Nanobody variants against holo-[acyl-carrier-protein] synthase

The target is holo-[acyl-carrier-protein] synthase from Bacillales: MIKGIGLDMIDLERVKQVVEKNPRFIERVLTEKEIKQFEKYEGNRKIEFLAGRFAAKEAYAKANGTGFGKHLSFTDVEILQVEDGRPHVTLPVKSGENVFVSITHTARSAAAQVIIEI

The starting nanobody, numbered sequentially and not by an antibody scheme: EVQLLESGGGLVQPGGSLRLSCAASGFTVEMYNMSWVRQAPGKGPEWVSGIDGFFLDTYYARSVKGRFTISRDNSKNTLYLQMNSLRAEDTAVYYCARELGVGRGRFGLENVDYRGQGTLVTVSS

This is the structural model for those sequences.
Amino acid sequence: MIKGIGLDMIDLERVKQVVEKNPRFIERVLTEKEIKQFEKYEGNRKIEFLAGRFAAKEAYAKANGTGFGKHLSFTDVEILQVEDGRPHVTLPVKSGENVFVSITHTARSAAAQVIIEI
Amino acid sequence: EVQLLESGGGLVQPGGSLRLSCAASGFTVEMYNMSWVRQAPGKGPEWVSGIDGFFLDTYYARSVKGRFTISRDNSKNTLYLQMNSLRAEDTAVYYCARELGVGRGRFGLENVDYRGQGTLVTVSS
């Protein structure tokens, strides 16, 4: 049974500009484990990774129905690459829920979809 | 210590304009989503407008869209609400609010962690 579906899209140039002006944006969006993966990338791939995770976490919040705020922060949602390079939602852990994520990029945009199954 | 101090309220005739200001201290406004909330006499609070901290996208309640403009000045650590074409139903105490999220377009009273004392706007003949 699908509990919810979320979709989000963001301009890579906007994320790049935000990071250049306010690099603490990275810490407000990414978990420590995600930052370790982020730091393995170079140049434009850093921005693609960050924008993809931002879009995926926005999509998660939409699928969950709560949004971000007191009950859920960006760093409460964790999405890590596994050995085959596919992203997996590792946080939060909720009994009885399966969470699926897909992330894609163009030259200009990152997009993500999240499905929460119960 | 987080503080938010609203000013600029007053008595104005229908069709008039006011500009509200919110001086923030204890944090940097550009690090947070910020909003204006109002409470009319005898009613619950109503979210009015918001601005993303990092992305600067602006959002408005349907009742004020096209008439109100939210903005901020990072150098003064100050949030603004320009209110034009005021109506009697805009009469309320207006609060400046800081929200916890960094997401785009998601605002709400449940996300507010600090708000000021408010400034009264009265729209009457």

All structures and outcomes here come from comparing computed models, and none was measured.

Mutant 1. Applied to the starting design, E30D with M31D is predicted to favor binding. In CDR1, Met31 lay against the target's Arg24 and Arg28, and Asp31 now forms salt bridges with both and a hydrogen bond to target Asn22. The shorter Asp30 gives up its own bond to Asn22. Matching an acid to this basic patch probably explains the gain, although the edits are not tested separately. This mutant becomes the baseline.

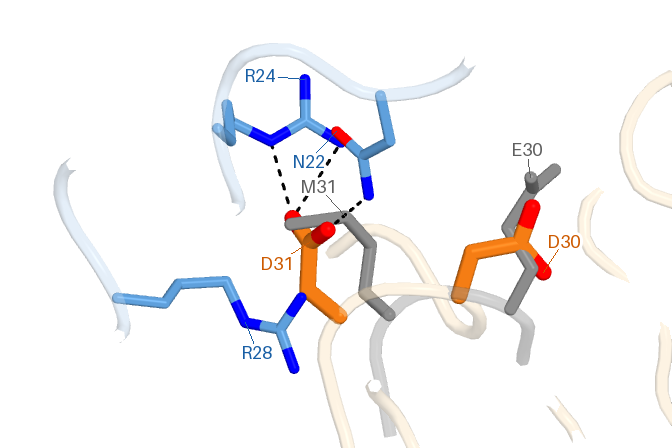
E30D and M31D beside target Asn22, Arg24 and Arg28, with old side chains gray, new ones orange and target residues blue. Dashes in these pictures mark polar contacts in a single prediction; only those that persist from model to model count as bonds in the text.

Mutant 2. The R104Y, R106Y variant is expected to bind worse than the baseline. In CDR3, Arg104 formed salt bridges with target Asp8 and Glu58, while Arg106 only grazed target Gly67 and Phe68. The mutant cannot be placed reliably, so its contacts are unknown, but losing the positive charge beside those acids is a plausible cause. Both arginines stay.

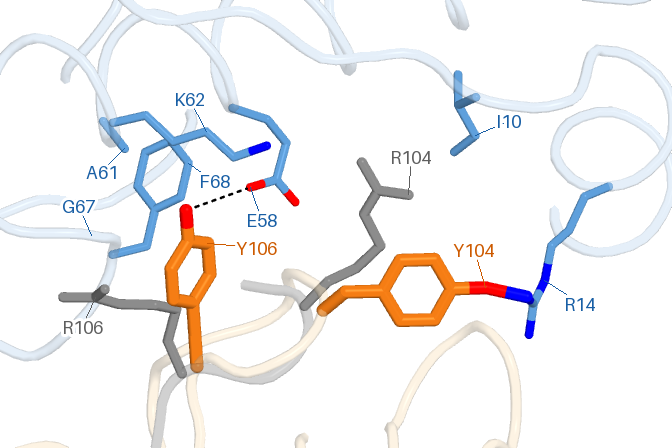
R104Y and R106Y, with target residues including Glu58, Lys62, Gly67 and Phe68.

Mutant 3. Following G103H, predicted binding is weaker than the baseline's. The histidine rests on target Phe74 and bonds through its backbone to target Glu58, where glycine made little contact. Over in CDR1, however, Asp31 loses its salt bridge to target Arg24 and its backbone bond to Arg28, both of which pass to Asp30. The added bulk may shift how the nanobody sits, and Gly103 is retained.

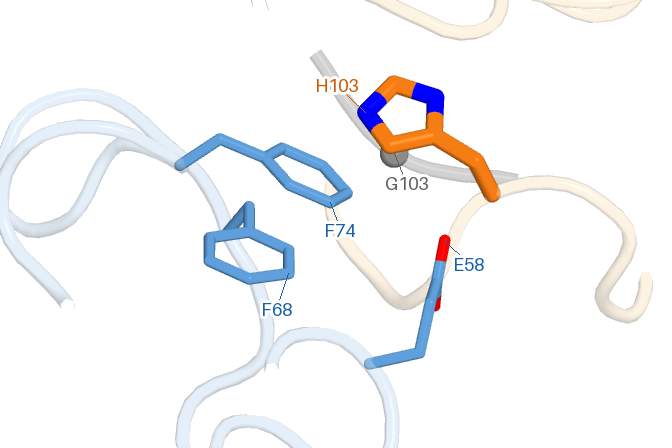
G103H beside target Glu58, Phe68 and Phe74.

Mutant 4. Should D31R and F55W be made, recognition of the target is predicted to deteriorate sharply. No dependable pose emerges, so we can reason only from the old contacts. Arg31 would bring positive charge to target Arg24 and Arg28, and tryptophan might crowd the site that CDR2's Phe55 fills among target Ile10, Val15, Val18 and Phe25. Either could be responsible, and neither is kept.

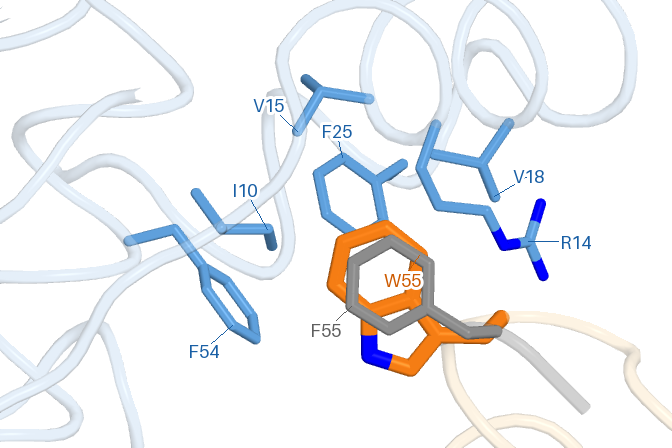
F55W among target Ile10, Arg14, Val15, Val18, Phe25 and Phe54.

Mutant 5. Applied to the baseline, D31N with F54Y disfavors binding in the model. The changes are chemically modest, yet the pose becomes uncertain. Asparagine lacks the charge that paired Asp31 with the target's arginines, and tyrosine adds a hydroxyl where the binder's Phe54 met a largely nonpolar surface, including target Phe25, Val29 and Phe74. Both are plausible costs, and the baseline stands.

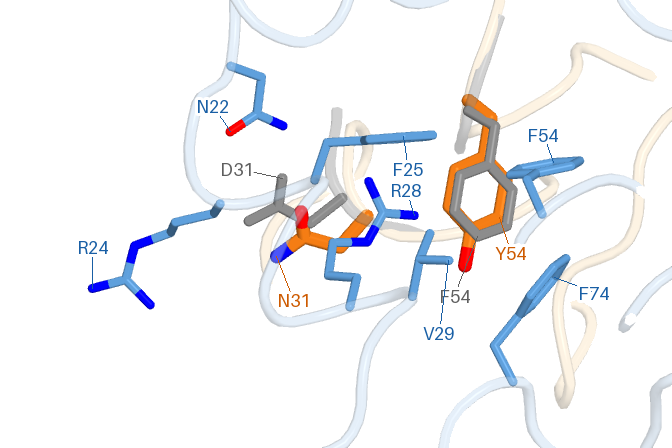
D31N and F54Y, with target residues including Arg24, Phe25, Arg28 and Phe74.

Mutant 6. The G101Y variant is predicted to bind far better. Gly101 in CDR3 hardly reached the target, whereas the tyrosine lies against target Glu58, Phe68 and Phe74 and hydrogen-bonds to Glu58. Main-chain bonds also form from Tyr101 to target Gly69 and from Val102 to target Phe68. The ring seems to fill unused space and settle CDR3 along this target loop. This is the new baseline.

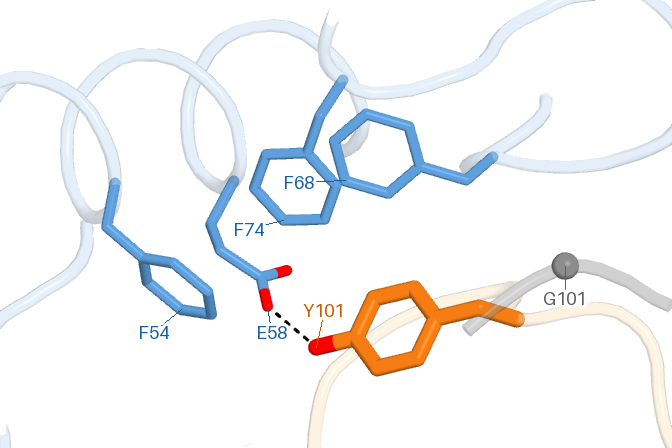
G101Y, with the old binder laid onto the new pose, near target Phe54, Glu58, Phe68 and Phe74.

Mutant 7. Following R104I, the target is expected to be bound far more weakly than by the baseline. Arg104 made a salt bridge to target Asp8, a hydrogen bond to the backbone of Met9 and another from its own backbone to Glu58. Isoleucine keeps none of these, and Tyr101 also loses its bond to target Gly69. This single edit argues that the site needs arginine's reach and charge, so Arg104 stays.

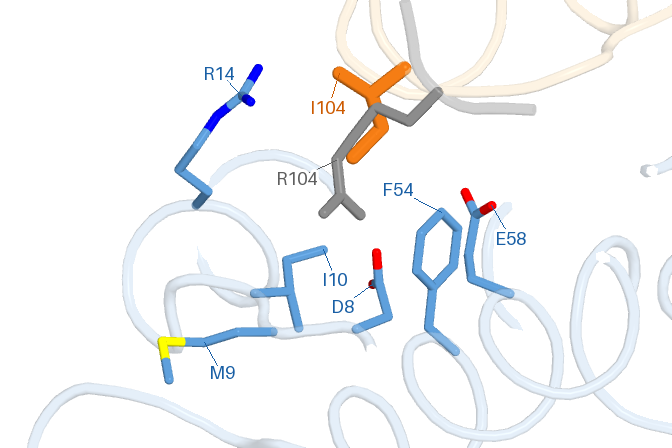
R104I, with target residues including Asp8, Met9 and Glu58.

Mutant 8. Should D31L and R104N be made, modelled recognition falls steeply. The complex is too uncertain to read, but each edit removes a charge that had a partner: Asp31 faced target Arg24 and Arg28, and Arg104 faced target Asp8. The result fits the earlier losses involving these positions without telling us which matters more. Both edits are dropped.

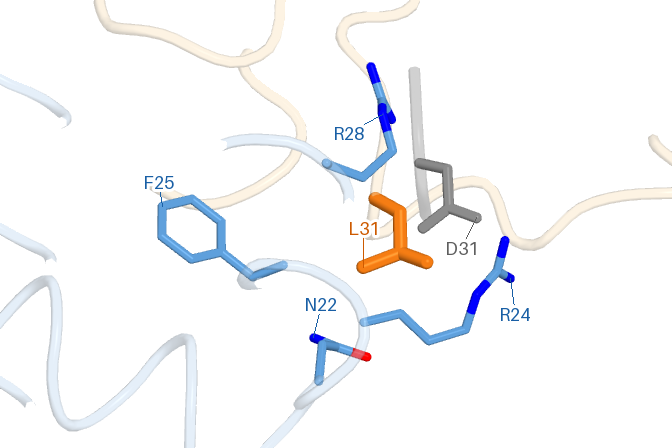
D31L beside target Asn22, Arg24, Phe25 and Arg28.

Mutant 9. Applied together, D30Y, F54Q and Y101I are predicted to disfavor binding strongly. In the baseline, Asp30 bonds to target Asn22, and the binder's Phe54 and Tyr101 both lean on aromatic target residues, including Phe74. There is no trustworthy pose to compare, but removing those rings probably costs much of the packing. The share due to Tyr30 is unknown, and the baseline is unchanged.

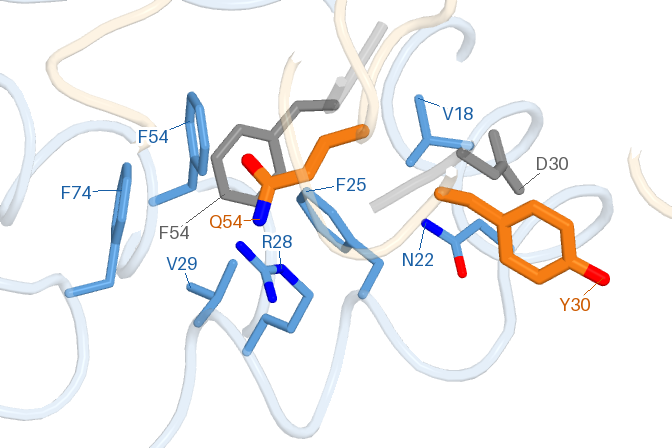
D30Y and F54Q, with target residues including Asn22, Phe25, Arg28 and Phe74.

Mutant 10. The G53L, L56G, V112I variant is computed to bind better. The local contacts do not explain why. Leu53 in CDR2 loses the backbone bond that glycine made to target Arg28, and positions 56 and 112 have no lasting contact before or after. The benefit may be indirect, since Asp30 gains salt bridges to target Arg24 and Arg28, although Asp31 and Phe55 each lose a backbone bond. All three edits are carried forward.

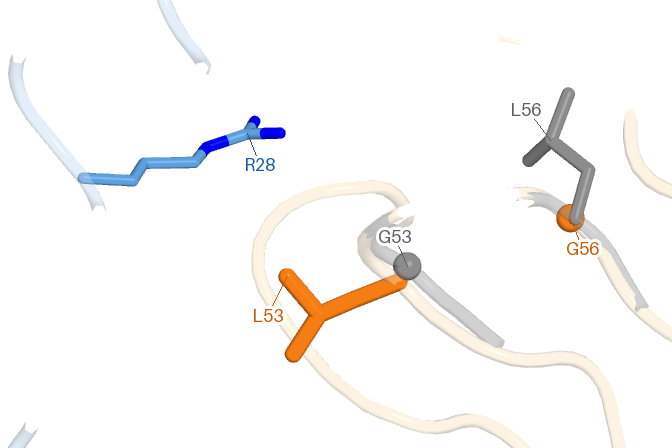
G53L and L56G, shown with target Arg28.

Mutant 11. Following D30E and L53T, the target is predicted to be bound better than by the baseline. Thr53 hydrogen-bonds to target Arg28, which leucine only brushed, and Asp31 recovers its backbone bond to that arginine. Position 30, glutamate again, trades its salt bridges for a hydrogen bond to target Asn22. A small polar residue may suit position 53 better, though the credit belongs to the pair. Both edits enter the baseline.

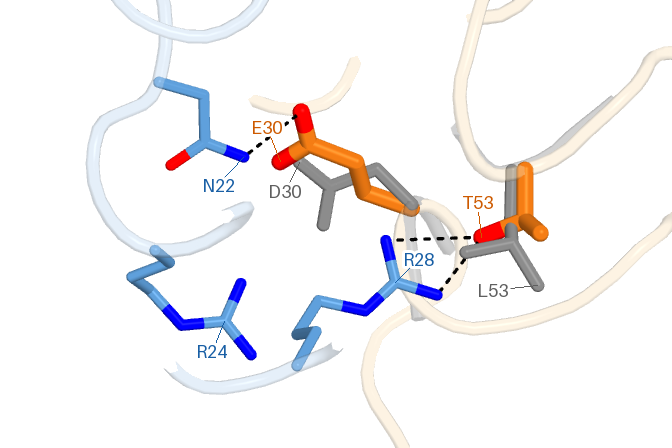
D30E and L53T beside target Asn22, Arg24 and Arg28.

Mutant 12. Should F55V be made, recognition is expected to deteriorate. The binder's Phe55 spans target Ile10 on a strand and Arg14, Val15, Val18, Phe25 and Phe54 on helices. Valine reaches only the target's Phe54. Being hydrophobic is apparently not enough here, as the side chain also has to cover the patch. Phe55 is retained.

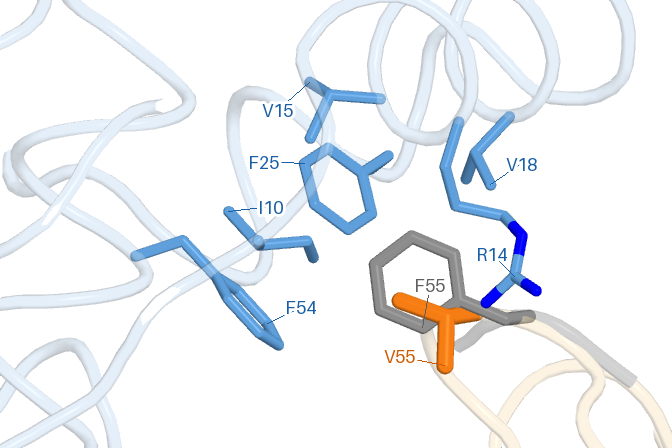
F55V among target Ile10, Arg14, Val15, Val18, Phe25 and Phe54.

Mutant 13. Applied to the baseline, F55K with Y101F heavily disfavors predicted binding. The mutant has no reliable placement. Lys55 would put a charge into a mostly nonpolar site beside target Arg14, and Phe101 lacks the hydroxyl with which tyrosine bonds to target Glu58. The lysine looks the more disruptive, but the hydroxyl's value cannot be separated out. Neither edit is kept.

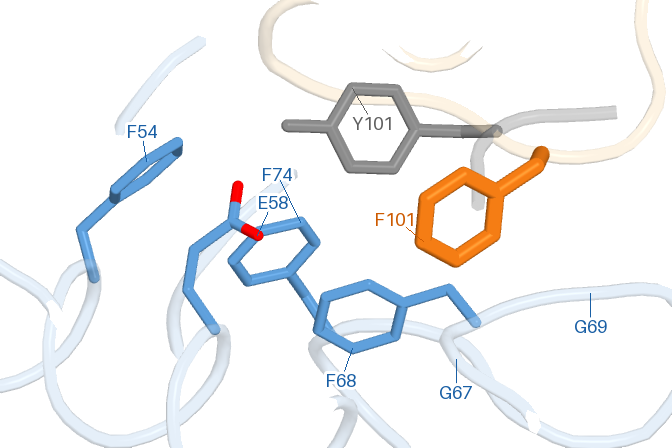
Y101F, with the variant laid onto the earlier design's pose, near target residues including Glu58, Phe68 and Phe74.

Mutant 14. The E30D, L100K variant is predicted to bind far worse. Leu100 in CDR3 rested against target Lys70, whereas Lys100 makes only glancing contact with that loop. Asp30 keeps the bond to target Asn22 and adds a salt bridge to Arg24. Since earlier baselines tolerated Asp30, suspicion falls on Lys100, through lost packing and perhaps repulsion from Lys70. The baseline stands.

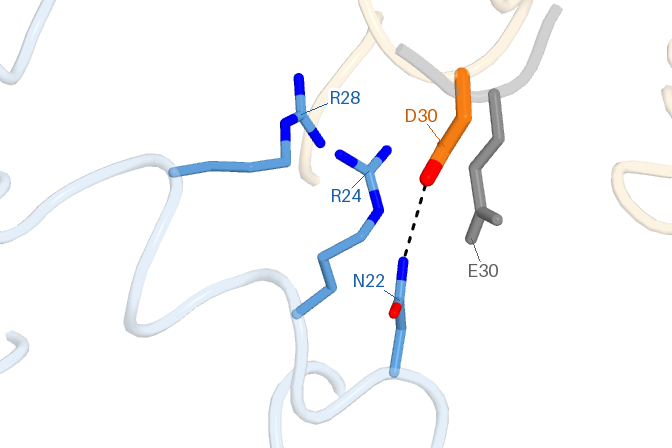
E30D beside target Asn22, Arg24 and Arg28.

Mutant 15. Following F54Q and V102Y, modelled binding is much weaker than the baseline's. Gln54 still touches the target's Phe25 and Phe54 but no longer lies against Arg28 or Phe74. Tyr102 loses valine's main-chain bond to target Phe68 and merely skims Phe74. Thinner packing and a disturbed loop pairing could both contribute, and both edits are discarded.

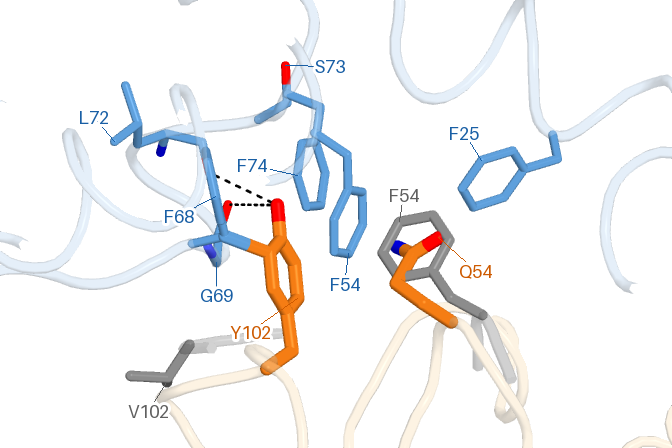
F54Q and V102Y, with target residues including Phe25, Phe54, Phe68 and Phe74.

Mutant 16. Should F55M, D57E and R104W be made, recognition is predicted to worsen greatly. Glu57 preserves the salt bridge to target Arg14, but Met55 retains only target Val18 from phenylalanine's packing, with a new backbone bond to Lys21. Trp104 lies on target Ile10, Arg14, Val18 and Phe54, giving up arginine's polar bonds, and the binder's Arg106 comes close to the like-charged target Lys62. The new packing apparently cannot repay these costs, and none of the edits is kept.

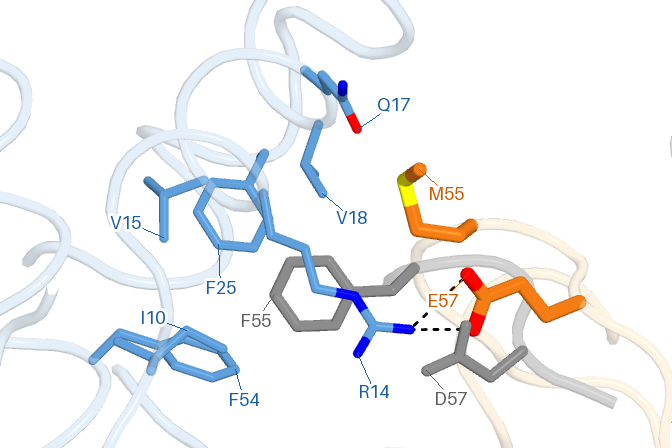
F55M and D57E, with target residues including Ile10, Arg14, Val18 and Phe25.

Mutant 17. Applied to the baseline, L100Y is about neutral for predicted binding. Tyrosine keeps the contact with target Lys70 and adds one with Gly69, to no evident benefit. Taken with the Lys100 mutant, this suggests that the position accepts different bulky, uncharged side chains. Leu100 stays.

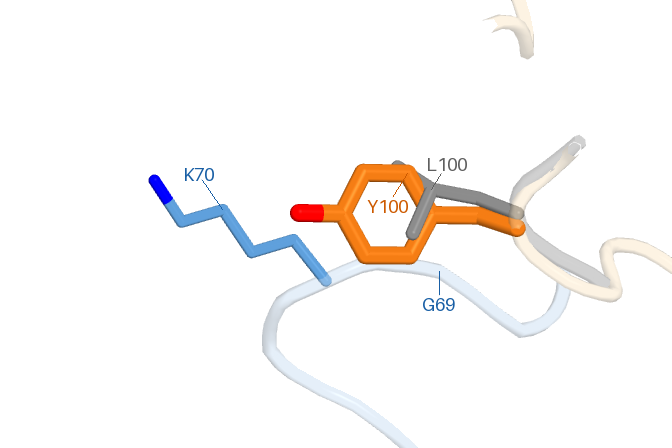
L100Y beside target Gly69 and Lys70.

The best design overall is mutant 11, which differs from the start by M31D, G53T, L56G, G101Y and V112I. It is predicted to bind far better than the start, with a confidently modelled interface. Its sequence is: EVQLLESGGGLVQPGGSLRLSCAASGFTVEDYNMSWVRQAPGKGPEWVSGIDTFFGDTYYARSVKGRFTISRDNSKNTLYLQMNSLRAEDTAVYYCARELYVGRGRFGLENIDYRGQGTLVTVSS

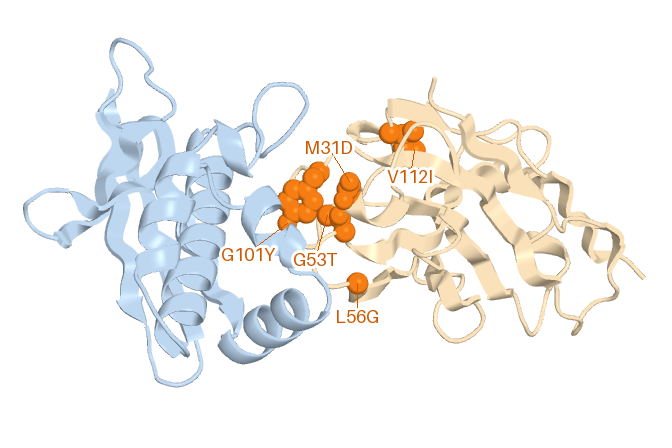
The final complex, with the target pale blue, the binder pale orange and side chains that differ from the start as orange spheres.

The predictions favor a binder that combines aromatic packing with matched charges. In CDR2, Phe54 and Phe55 cover the nonpolar surface around target Phe25. In CDR3, Tyr101 gives the clearest single gain, lying against target Phe68 and Phe74 while bonding to Glu58, and its backbone and that of Val102 pair with the target's loop. The favored charges are Arg104 facing target Asp8, an acid at 57 facing target Arg14, and Asp31 facing target Arg24 and Arg28. Glu30 and Thr53 add hydrogen bonds around that last patch, and position 100 takes leucine or tyrosine about equally.

The predictions argue most directly against shrinking Phe55, replacing Arg104 with a hydrophobic residue, or adding bulk at Gly103. With less certainty, because the edits came in combination, they also discourage removing the acid at 31, making position 54 polar, enlarging Val102, or placing a positive charge at 31, 55 or 100, each of which sits beside a basic target residue.